# Profilin and a Small Helix-and-Strand Binder: A Study in Fit

The target is profilin from Mesangiospermae, the large group that holds most flowering plants.

Target sequence: MSWQAYVDDQLMGSGYLSAAAITGHDGGLRAKSSTFPEEIKAIMDGFTEPGLLYQNGVPLGGTKYLVVEATSASIYGKKGAGGIIIRKTVNTIIIGIYNENVSPGNSAMVVEKLGDYLEENGY

Starting binder sequence: MLLKVEKRKNYIRFYYRDKDGEVQTLTFYAENGSFTPSEERLAFRIGAFFIGGDFEVEIEEEEQ

Modelled complex:
């Protein structure tokens, strides 16, 4: 399965995300939905220095998401009723954005399920 | 602060107090009418992460 198929079918096809992307740890884009913002630069720094994320938020696409929680593997941010879910695996970063029309729990589950699957398969 | 967990066949719902003191909910809906054990564990992992703390869970279960 291609990276684009993961984005299109597993992430966007769930109905729980409004935008999604998968990158390498260097921020190099592997695939994104057409709705996903072009700019991804700050995310890797957050996994290294979570305190800066709590102070500054997660900037993406001109939006700043307020950090709810951050660990070495996952970052959850909110903006109003919407939010962002970021899961780091061995070789990838999976990013999902959700809006007010869906349950954040299911949105997070979609991203984390794919992350667990990729990691089980060495990615 | 976690207040309550409703565990039903087709959903799991966490009730919690956010840092502004407001009561909030976080709901997970089962994709196929019920959760597998791994999906249930994932929902609780995410719930703990979303609420931002250790919590001991008093679970309300409904048999059908």
């Amino acid at each position: 399965m291609s990276w684009q198929a993961y984005v299109d079918d597993q992430l966007m096809g769930s109905g729980y995300l409004s935008a999604a992307a998968i990158t390498g740890h260097d921020g190099g884009l592997r695939a994104k939905s057409s709705t996903f913002p072009e700019e991804i630069k700050a995310i890797m720094d957050g996994f290294t220095e979570p305190g800066l994320l709590y102070q500054n938020g997660v900037p993406l696409g001109g939006t700043k998401y307020l950090v709810v929680e951050a660990t070495s593997a996952s970052i959850y941010g909110k903006k109003g009723a919407g939010g962002i879910i970021i899961r780091k695996t061995v070789n990838t970063i999976i990013i999902g954005i959700y809006n007010e029309n869906v349950s954040p729990g299911n949105s997070a589950m979609v991203v984390e399920k794919l992350g667990d699957y990729l990691e089980e398969n060495g990615y | 602060m976690l207040l309550k967990v409703e565990k039903r066949k087709n959903y799991i719902r966490f009730y919690y107090r956010d840092k502004d003191g407001e009561v909030q909910t976080l709901t997970f809906y089962a994709e196929n009418g019920s959760f597998t054990p791994s999906e249930e564990r994932l929902a609780f992992r995410i719930g703990a992460f979303f609420i931002g703390g250790d919590f001991e869970v008093e679970i309300e279960e409904e048999e059908q």

The structures and the binding outcomes described here were all computed, not measured, and any of them could be wrong.

## Strand 3 and the middle of helix 1

The first design carried two mutations, F28I and I46L. In the parent sequence, here the starting binder, F28 sat on strand 3 and packed against the target's G105 and M109. I46 lay in the middle of helix 1, in contact with the target's Y76, A108, M109 and E112. The double mutant came out behind in the prediction, and the parent sequence was kept. The model found no dependable placement for it, so its new contacts cannot be described. F28I replaced an aromatic ring with a smaller aliphatic chain, while I46L kept the size and moved the branch. Either change could have disturbed the packing, and this design cannot separate them.

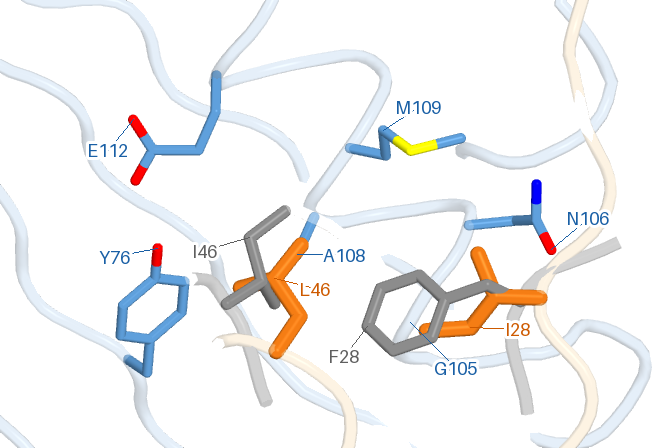
Close-up of F28I and I46L, with the old side chains in gray, the new ones in orange and the target's residues, including Y76, G105, M109 and E112, in blue. Dashes in these pictures mark polar contacts in a single prediction; the discussion ignores those that don't recur across predictions.

The next design changed position 46 alone, with I46F. The parent isoleucine made the same contacts as before, with Y76, A108, M109 and E112 of the target. The mutation was strongly disfavored by the calculation and was not carried forward. Again no reliable arrangement of the complex emerged. Phenylalanine is just as hydrophobic but larger and flat, so the likely problem was bulk in a space already filled by isoleucine.

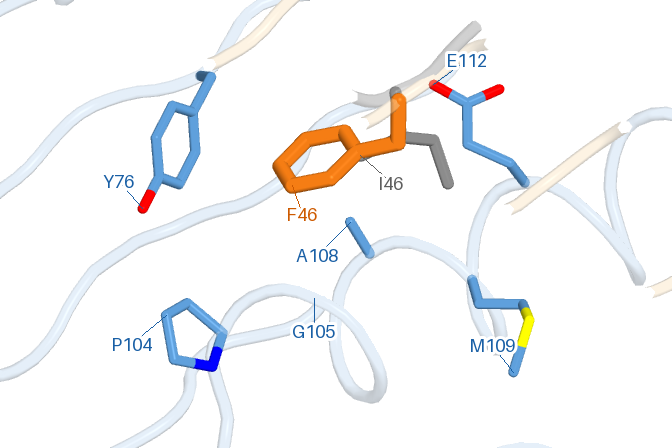
Close-up of I46F beside the target's Y76, P104, G105, A108, M109 and E112.

## Helix 1 at positions 43 and 49

Two mutations on helix 1 came next, A43V and F49M. A43 had only a marginal contact with the target's M109. F49 was much more engaged, packing against E69, A70, T71, S74 and Y76 of the target. This design was predicted to strengthen binding by a large margin, and it became the new parent sequence. V43 now packed against M109, and M49 kept every neighbor of the old phenylalanine except A70. Elsewhere, the binder's F35 and E39 gained contact with M109, while L26 lost its contact with G105. A larger aliphatic side chain at 43 and a flexible, unbranched one at 49 may both have improved the fit, but the pair was made together and the credit cannot yet be divided.

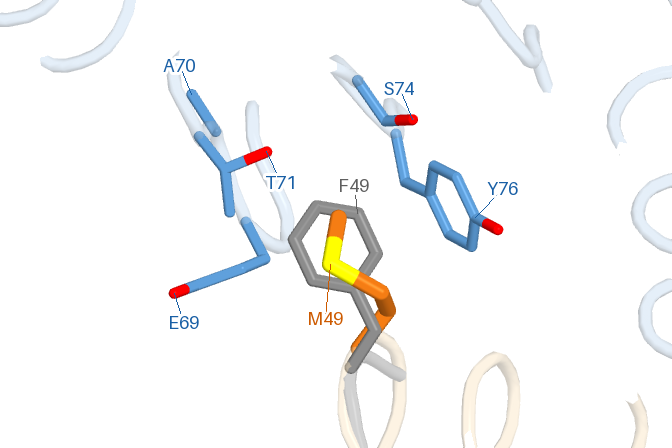
Close-up of F49M with the target's E69, A70, T71, S74 and Y76.

## The end of helix 1 and a distant loop

I51V trimmed a single methyl-sized step from a residue near the end of helix 1. I51 had no steady contact with the target. Predicted affinity was essentially unchanged, so the parent sequence stayed as it was. V51 did not touch the target either, which fits the flat result: a small hydrophobic swap away from the interface had little to alter there.

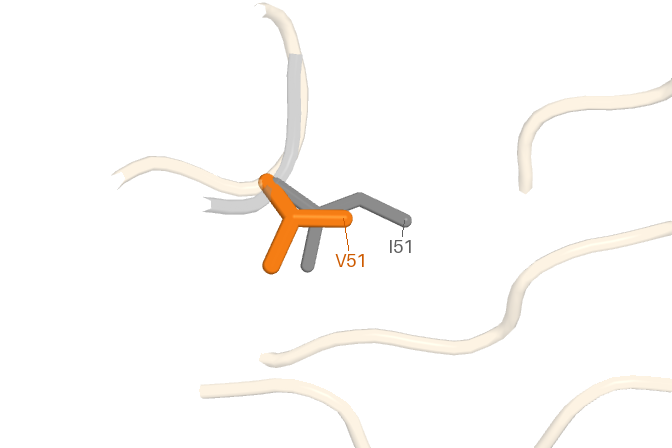
Close-up of I51V, where no target residue lies close enough to be drawn.

The following design combined N10S with M49L. N10, in a loop, made no steady contact with the target, whereas M49 packed against the target's E69, T71, S74 and Y76. Together the mutations were expected to reduce affinity, and the parent sequence was retained. S10 remained clear of the target. L49 held on to Y76 but lost E69, T71 and S74, and the binder's L42 lost its contact with E112. Leucine is shorter than methionine, which may explain the reduced reach, although N10S was not tested separately.

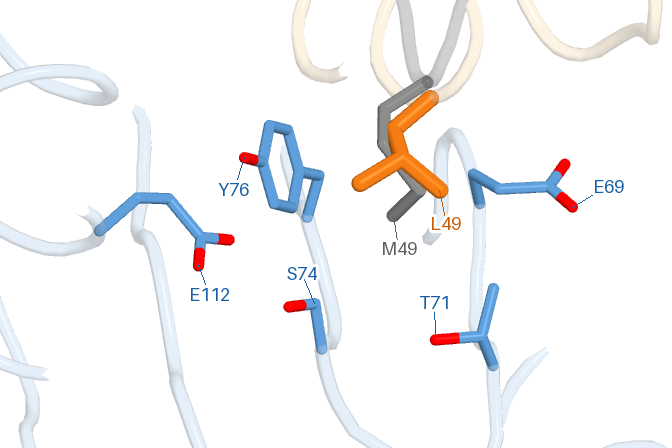
Close-up of M49L with the target's E69, T71, S74, Y76 and E112.

## Helix 1 at positions 42, 46 and 50

L42I and F50I were then introduced together. L42 packed against the target helix at M109, E112 and K113, and F50 against Y76, P104 and A108. The design came out behind in the prediction, leaving the parent sequence in place. I42 kept M109 and K113 but not E112, and I50 kept only Y76. The neighboring M49 also lost its contacts with E69 and S74. Exchanging a broad aromatic ring for a smaller side chain at 50 probably cost contact area, but L42I may have contributed as well.

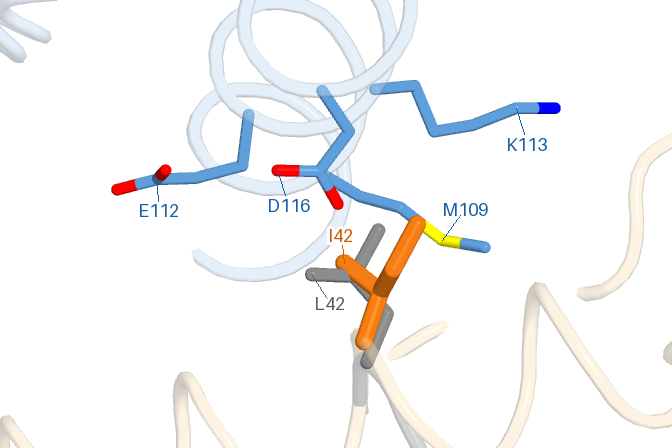
Close-up of L42I with the target's M109, E112, K113 and D116.

L42I returned in the next design, this time with I46V. The parent residues were L42, in contact with M109, E112 and K113, and I46, in contact with Y76, A108, M109 and E112. Predicted affinity was far lower, and neither mutation was kept. No trustworthy pose was available from which to read new contacts. Valine is one carbon smaller than isoleucine, so a poorly filled space at 46 is a plausible cause, though the pair alone does not show which mutation did the harm.

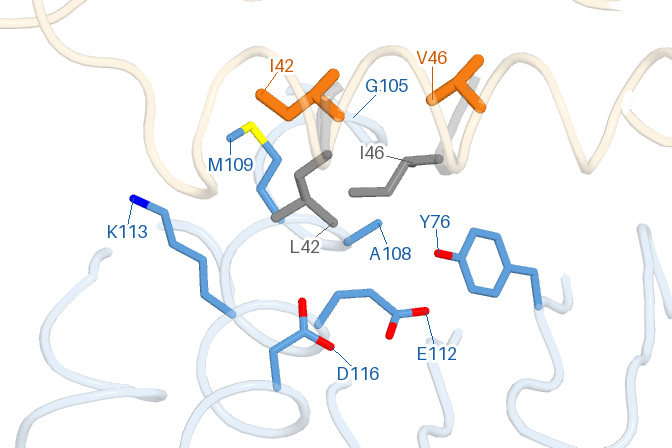
Close-up of I46V and L42I, laid onto the earlier design's pose, with the target's Y76, G105, A108, M109, E112, K113 and D116.

I46S tested position 46 by itself. It replaced the isoleucine that touched Y76, A108, M109 and E112 of the target with a small, polar serine. The calculation disfavored it heavily, and the parent sequence stood. The model could not settle on how this variant would sit. Serine offers neither the volume nor the greasy surface of isoleucine, and both losses would be expected to matter among neighbors such as Y76, A108 and M109.

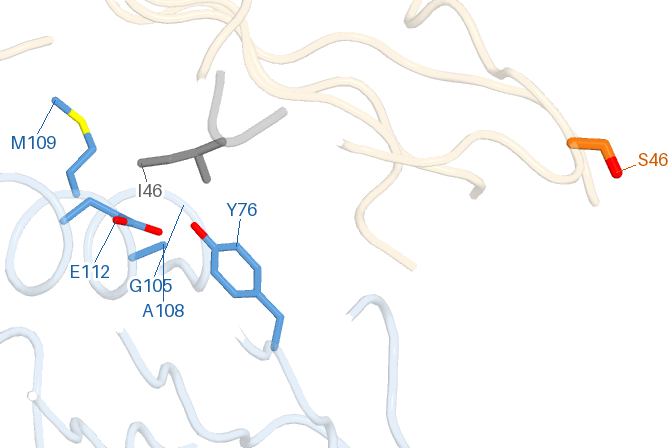
Close-up of I46S, laid onto the earlier design's pose, with the target's Y76, G105, A108, M109 and E112.

## The loop at E31, strand 3 and position 49

E31D and M49F came as a pair. E31 sits in a binder loop, where it hydrogen-bonded to and packed against the target's Y16. M49 touched E69, T71, S74 and Y76. The design was predicted to weaken binding, so the parent sequence was unchanged. D31 kept the hydrogen bond to Y16 but not the packing. F49 kept all the methionine's neighbors and added A70, so the number of residues touched does not explain the result. The stiffer, bulkier ring may have fitted less comfortably than methionine, but the aspartate was also present.

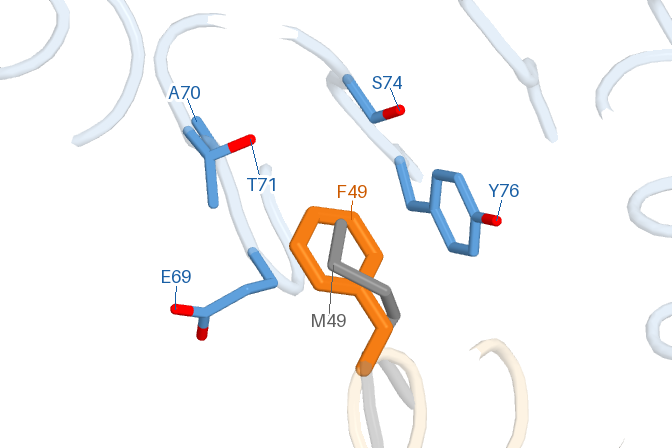
Close-up of M49F with the target's E69, A70, T71, S74 and Y76.

E31D was next made alone, against the same parent glutamate with its hydrogen bond and packing to the target's Y16. It made no real difference to predicted affinity, and it was not adopted. D31 preserved both interactions. The two side chains share a negative charge and differ by one carbon in length, so a near-even result is reasonable. It also makes M49F the likelier source of the previous design's deficit.

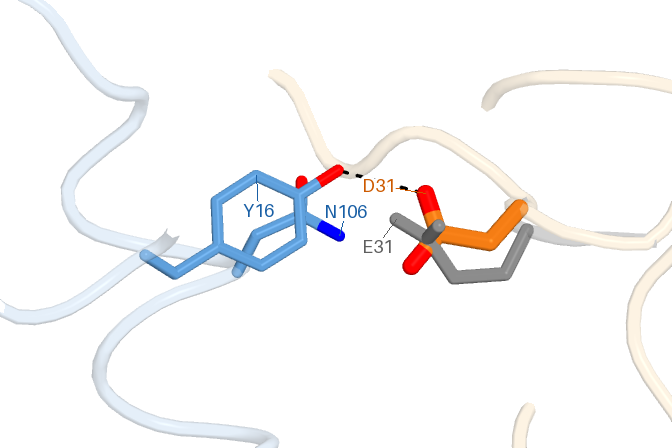
Close-up of E31D with the target's Y16 and N106.

The next pair was T27Y and M49I. T27, on strand 3, formed a backbone hydrogen bond to the target's S103, and M49 made its usual contacts with E69, T71, S74 and Y76. The combination was disfavored by the calculation, and the parent sequence carried on. Y27 retained the backbone bond to S103, while I49 kept E69 and Y76 but lost T71 and S74. Isoleucine is shorter than methionine and branched close to the backbone, which may have limited its reach. The effect of the large tyrosine remains unresolved.

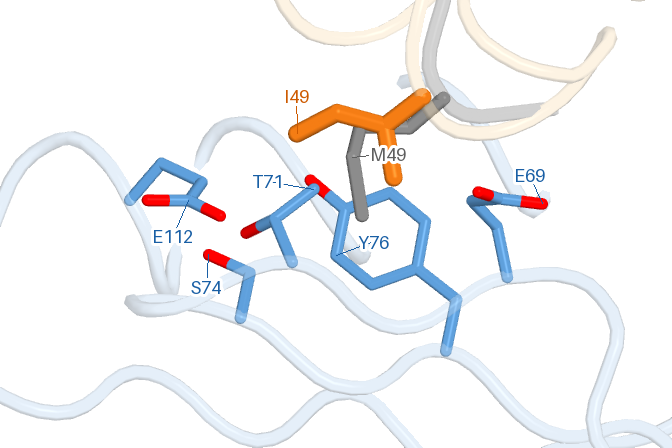
Close-up of M49I with the target's E69, T71, S74, Y76 and E112.

T27P then changed the strand position alone, again starting from a threonine whose backbone bonded to the target's S103. The prediction put it level with the parent sequence, which was kept. P27 still made the backbone hydrogen bond, though the binder's Y29 no longer packed against S103. Since the bond belongs to the backbone, it could survive a change of side chain, and the lost Y29 contact apparently carried little weight.

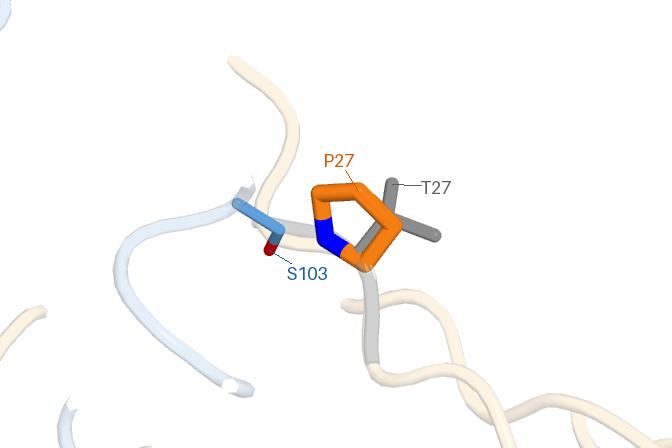
Close-up of T27P with the target's S103.

E31K reversed the charge at the loop position, where glutamate had hydrogen-bonded to and packed against the target's Y16. Here too the outcome was about even, and the mutation was left out. K31 had no steady contact with the target at all. Losing the whole Y16 interaction without a clear predicted penalty suggests that this contact sits at the margin of the interface and adds little.

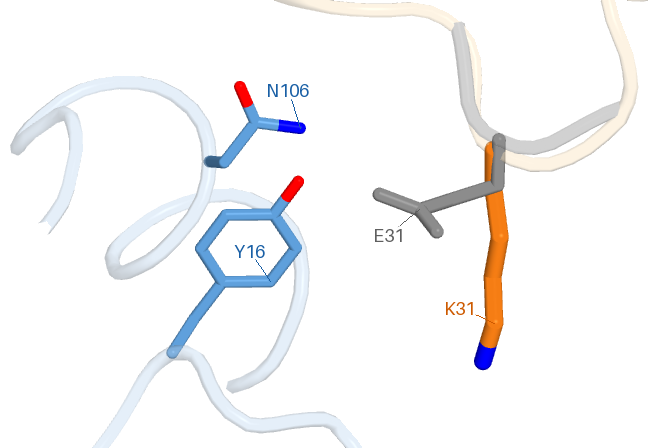
Close-up of E31K with the target's Y16 and N106.

## Helix 1 at positions 49 and 50, and helix 2

M49F appeared again, now beside F50Y. M49 packed against the target's E69, T71, S74 and Y76, and F50 against Y76, P104 and A108. The pair was expected to reduce affinity, and the parent sequence remained. F49 again touched the methionine's neighbors plus A70. Y50 kept P104, lost Y76 and A108, and gained both packing and a hydrogen bond with the target's K78. The new polar contact evidently did not compensate for the rest, though the two mutations' shares cannot be separated here.

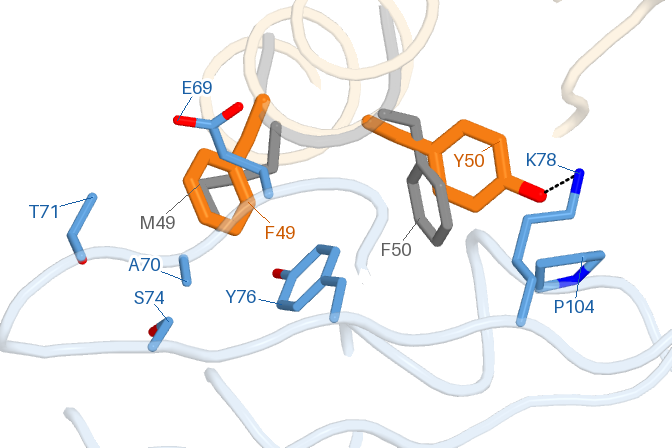
Close-up of M49F and F50Y with the target's E69, A70, T71, S74, Y76, K78 and P104.

E62L moved to helix 2, near the end of the chain, where E62 had no steady contact with the target. The mutation came out ahead in the prediction, by a plain margin, and the sequence carrying it became the new parent. L62 did not touch the target either. The contacts therefore give no explanation. The change removed a negative charge from a run of glutamates, but whether that matters is not something the model shows.

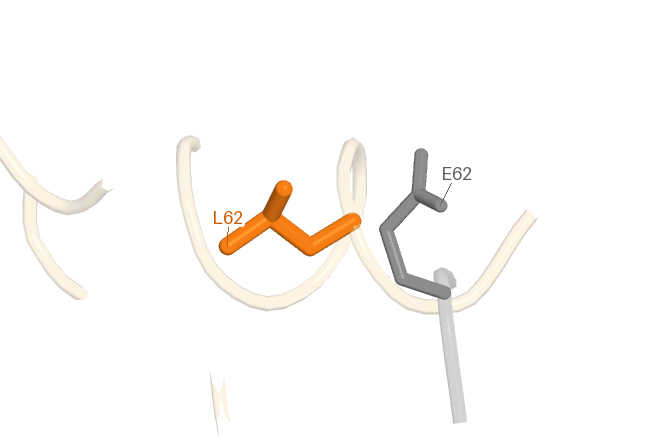
Close-up of E62L, with the old binder laid onto the new pose and no target residue close enough to be drawn.

In this new parent, I46K put a long, positively charged side chain in place of the isoleucine that packed against the target's Y76, A108, M109 and E112. It was predicted to weaken binding severely, and it was dropped. No reliable pose was found. Burying a charge against Y76, A108 and M109 is usually costly, and the nearby negative charge of E112 was evidently not enough to offset it.

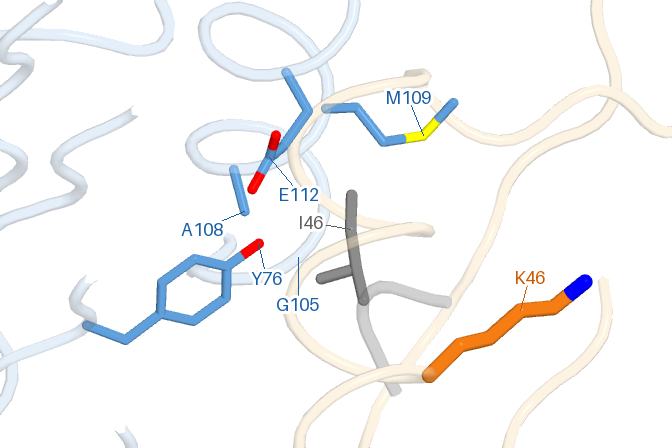
Close-up of I46K, laid onto the earlier design's pose, with the target's Y76, G105, A108, M109 and E112.

M49S shortened position 49 sharply and made it polar. The methionine had been packing against E69, T71, S74 and Y76 of the target. Predicted affinity fell a long way, and the parent sequence was preserved. S49 reached only Y76, and the damage spread: the binder's I46 lost Y76 and its F50 lost A108. A small polar side chain probably left too little hydrophobic surface to hold this end of the helix in place.

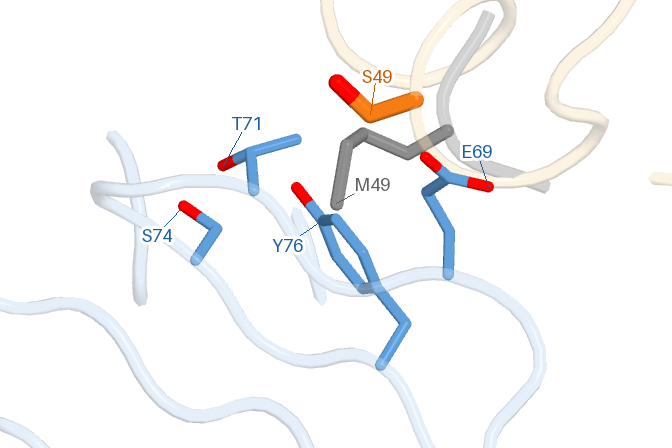
Close-up of M49S with the target's E69, T71, S74 and Y76.

The last design made I46V alone, removing one carbon from the side chain that touched Y76, A108, M109 and E112 of the target. It was strongly disfavored by the calculation, and the parent sequence held. The model again gave no dependable placement. With no partner mutation present, the slightly smaller side chain was by itself enough for a large predicted loss, so I46V could also account for the poor showing of its earlier pairing with L42I.

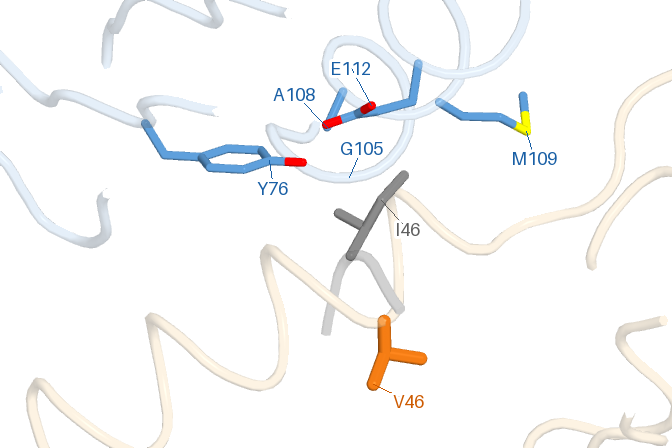
Close-up of I46V with the target's Y76, G105, A108, M109 and E112.

The best design overall was therefore the parent sequence of those last three comparisons. It differs from the starting binder by A43V, F49M and E62L, and its predicted affinity is far higher than the starting binder's.

Final binder sequence: MLLKVEKRKNYIRFYYRDKDGEVQTLTFYAENGSFTPSEERLVFRIGAMFIGGDFEVEIEELEQ

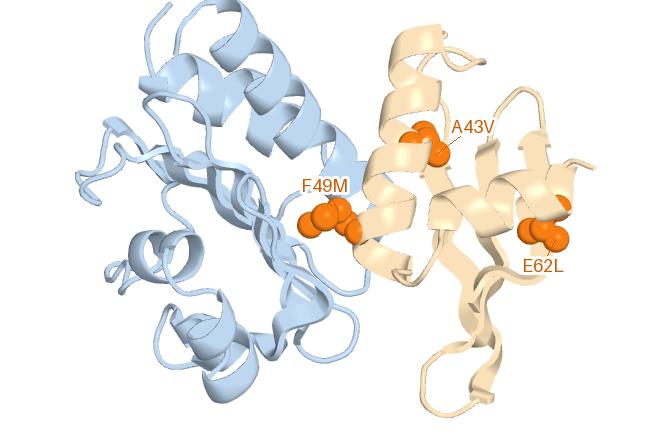
The whole final complex, with the target in pale blue, the binder in pale orange and the side chains that differ from the start as orange spheres.

## What this target wants from a binder

The predictions favor a hydrophobic helix face set against the target's Y76, A108 and M109. Position 46 is its most exacting point. Isoleucine was preferred there over phenylalanine, valine, serine and lysine, each tested alone with a large predicted loss. Leucine also fared worse, but only alongside F28I. Advice for this position is to keep isoleucine and avoid extra bulk, lost volume, polarity or charge.

Position 49 favors methionine, long and flexible enough to reach the target's E69, T71, S74 and Y76. Serine alone was much worse. Phenylalanine, leucine and isoleucine lost ground in pairs, and the case against phenylalanine is the firmest of these, because its partner E31D was neutral alone. At position 43, valine is a reasonable choice for packing against M109, but its benefit was never separated from that of F49M.

Leucine at 42 and phenylalanine at 50 are sensible to retain, as is phenylalanine at 28, though their replacements were tested only in combinations. The charged partners on helix 1, the binder's E39 with the target's K113 and its R45 with the target's E112 and D116, were never altered, so their value is untested.

The edges are more forgiving. Position 31 tolerated aspartate and lysine, and position 27 accepted proline while its backbone kept the bond to S103. Position 51, away from the target, accepted valine. Leucine at 62 is favored despite touching nothing on the target, a reminder that contacts do not account for every predicted gain.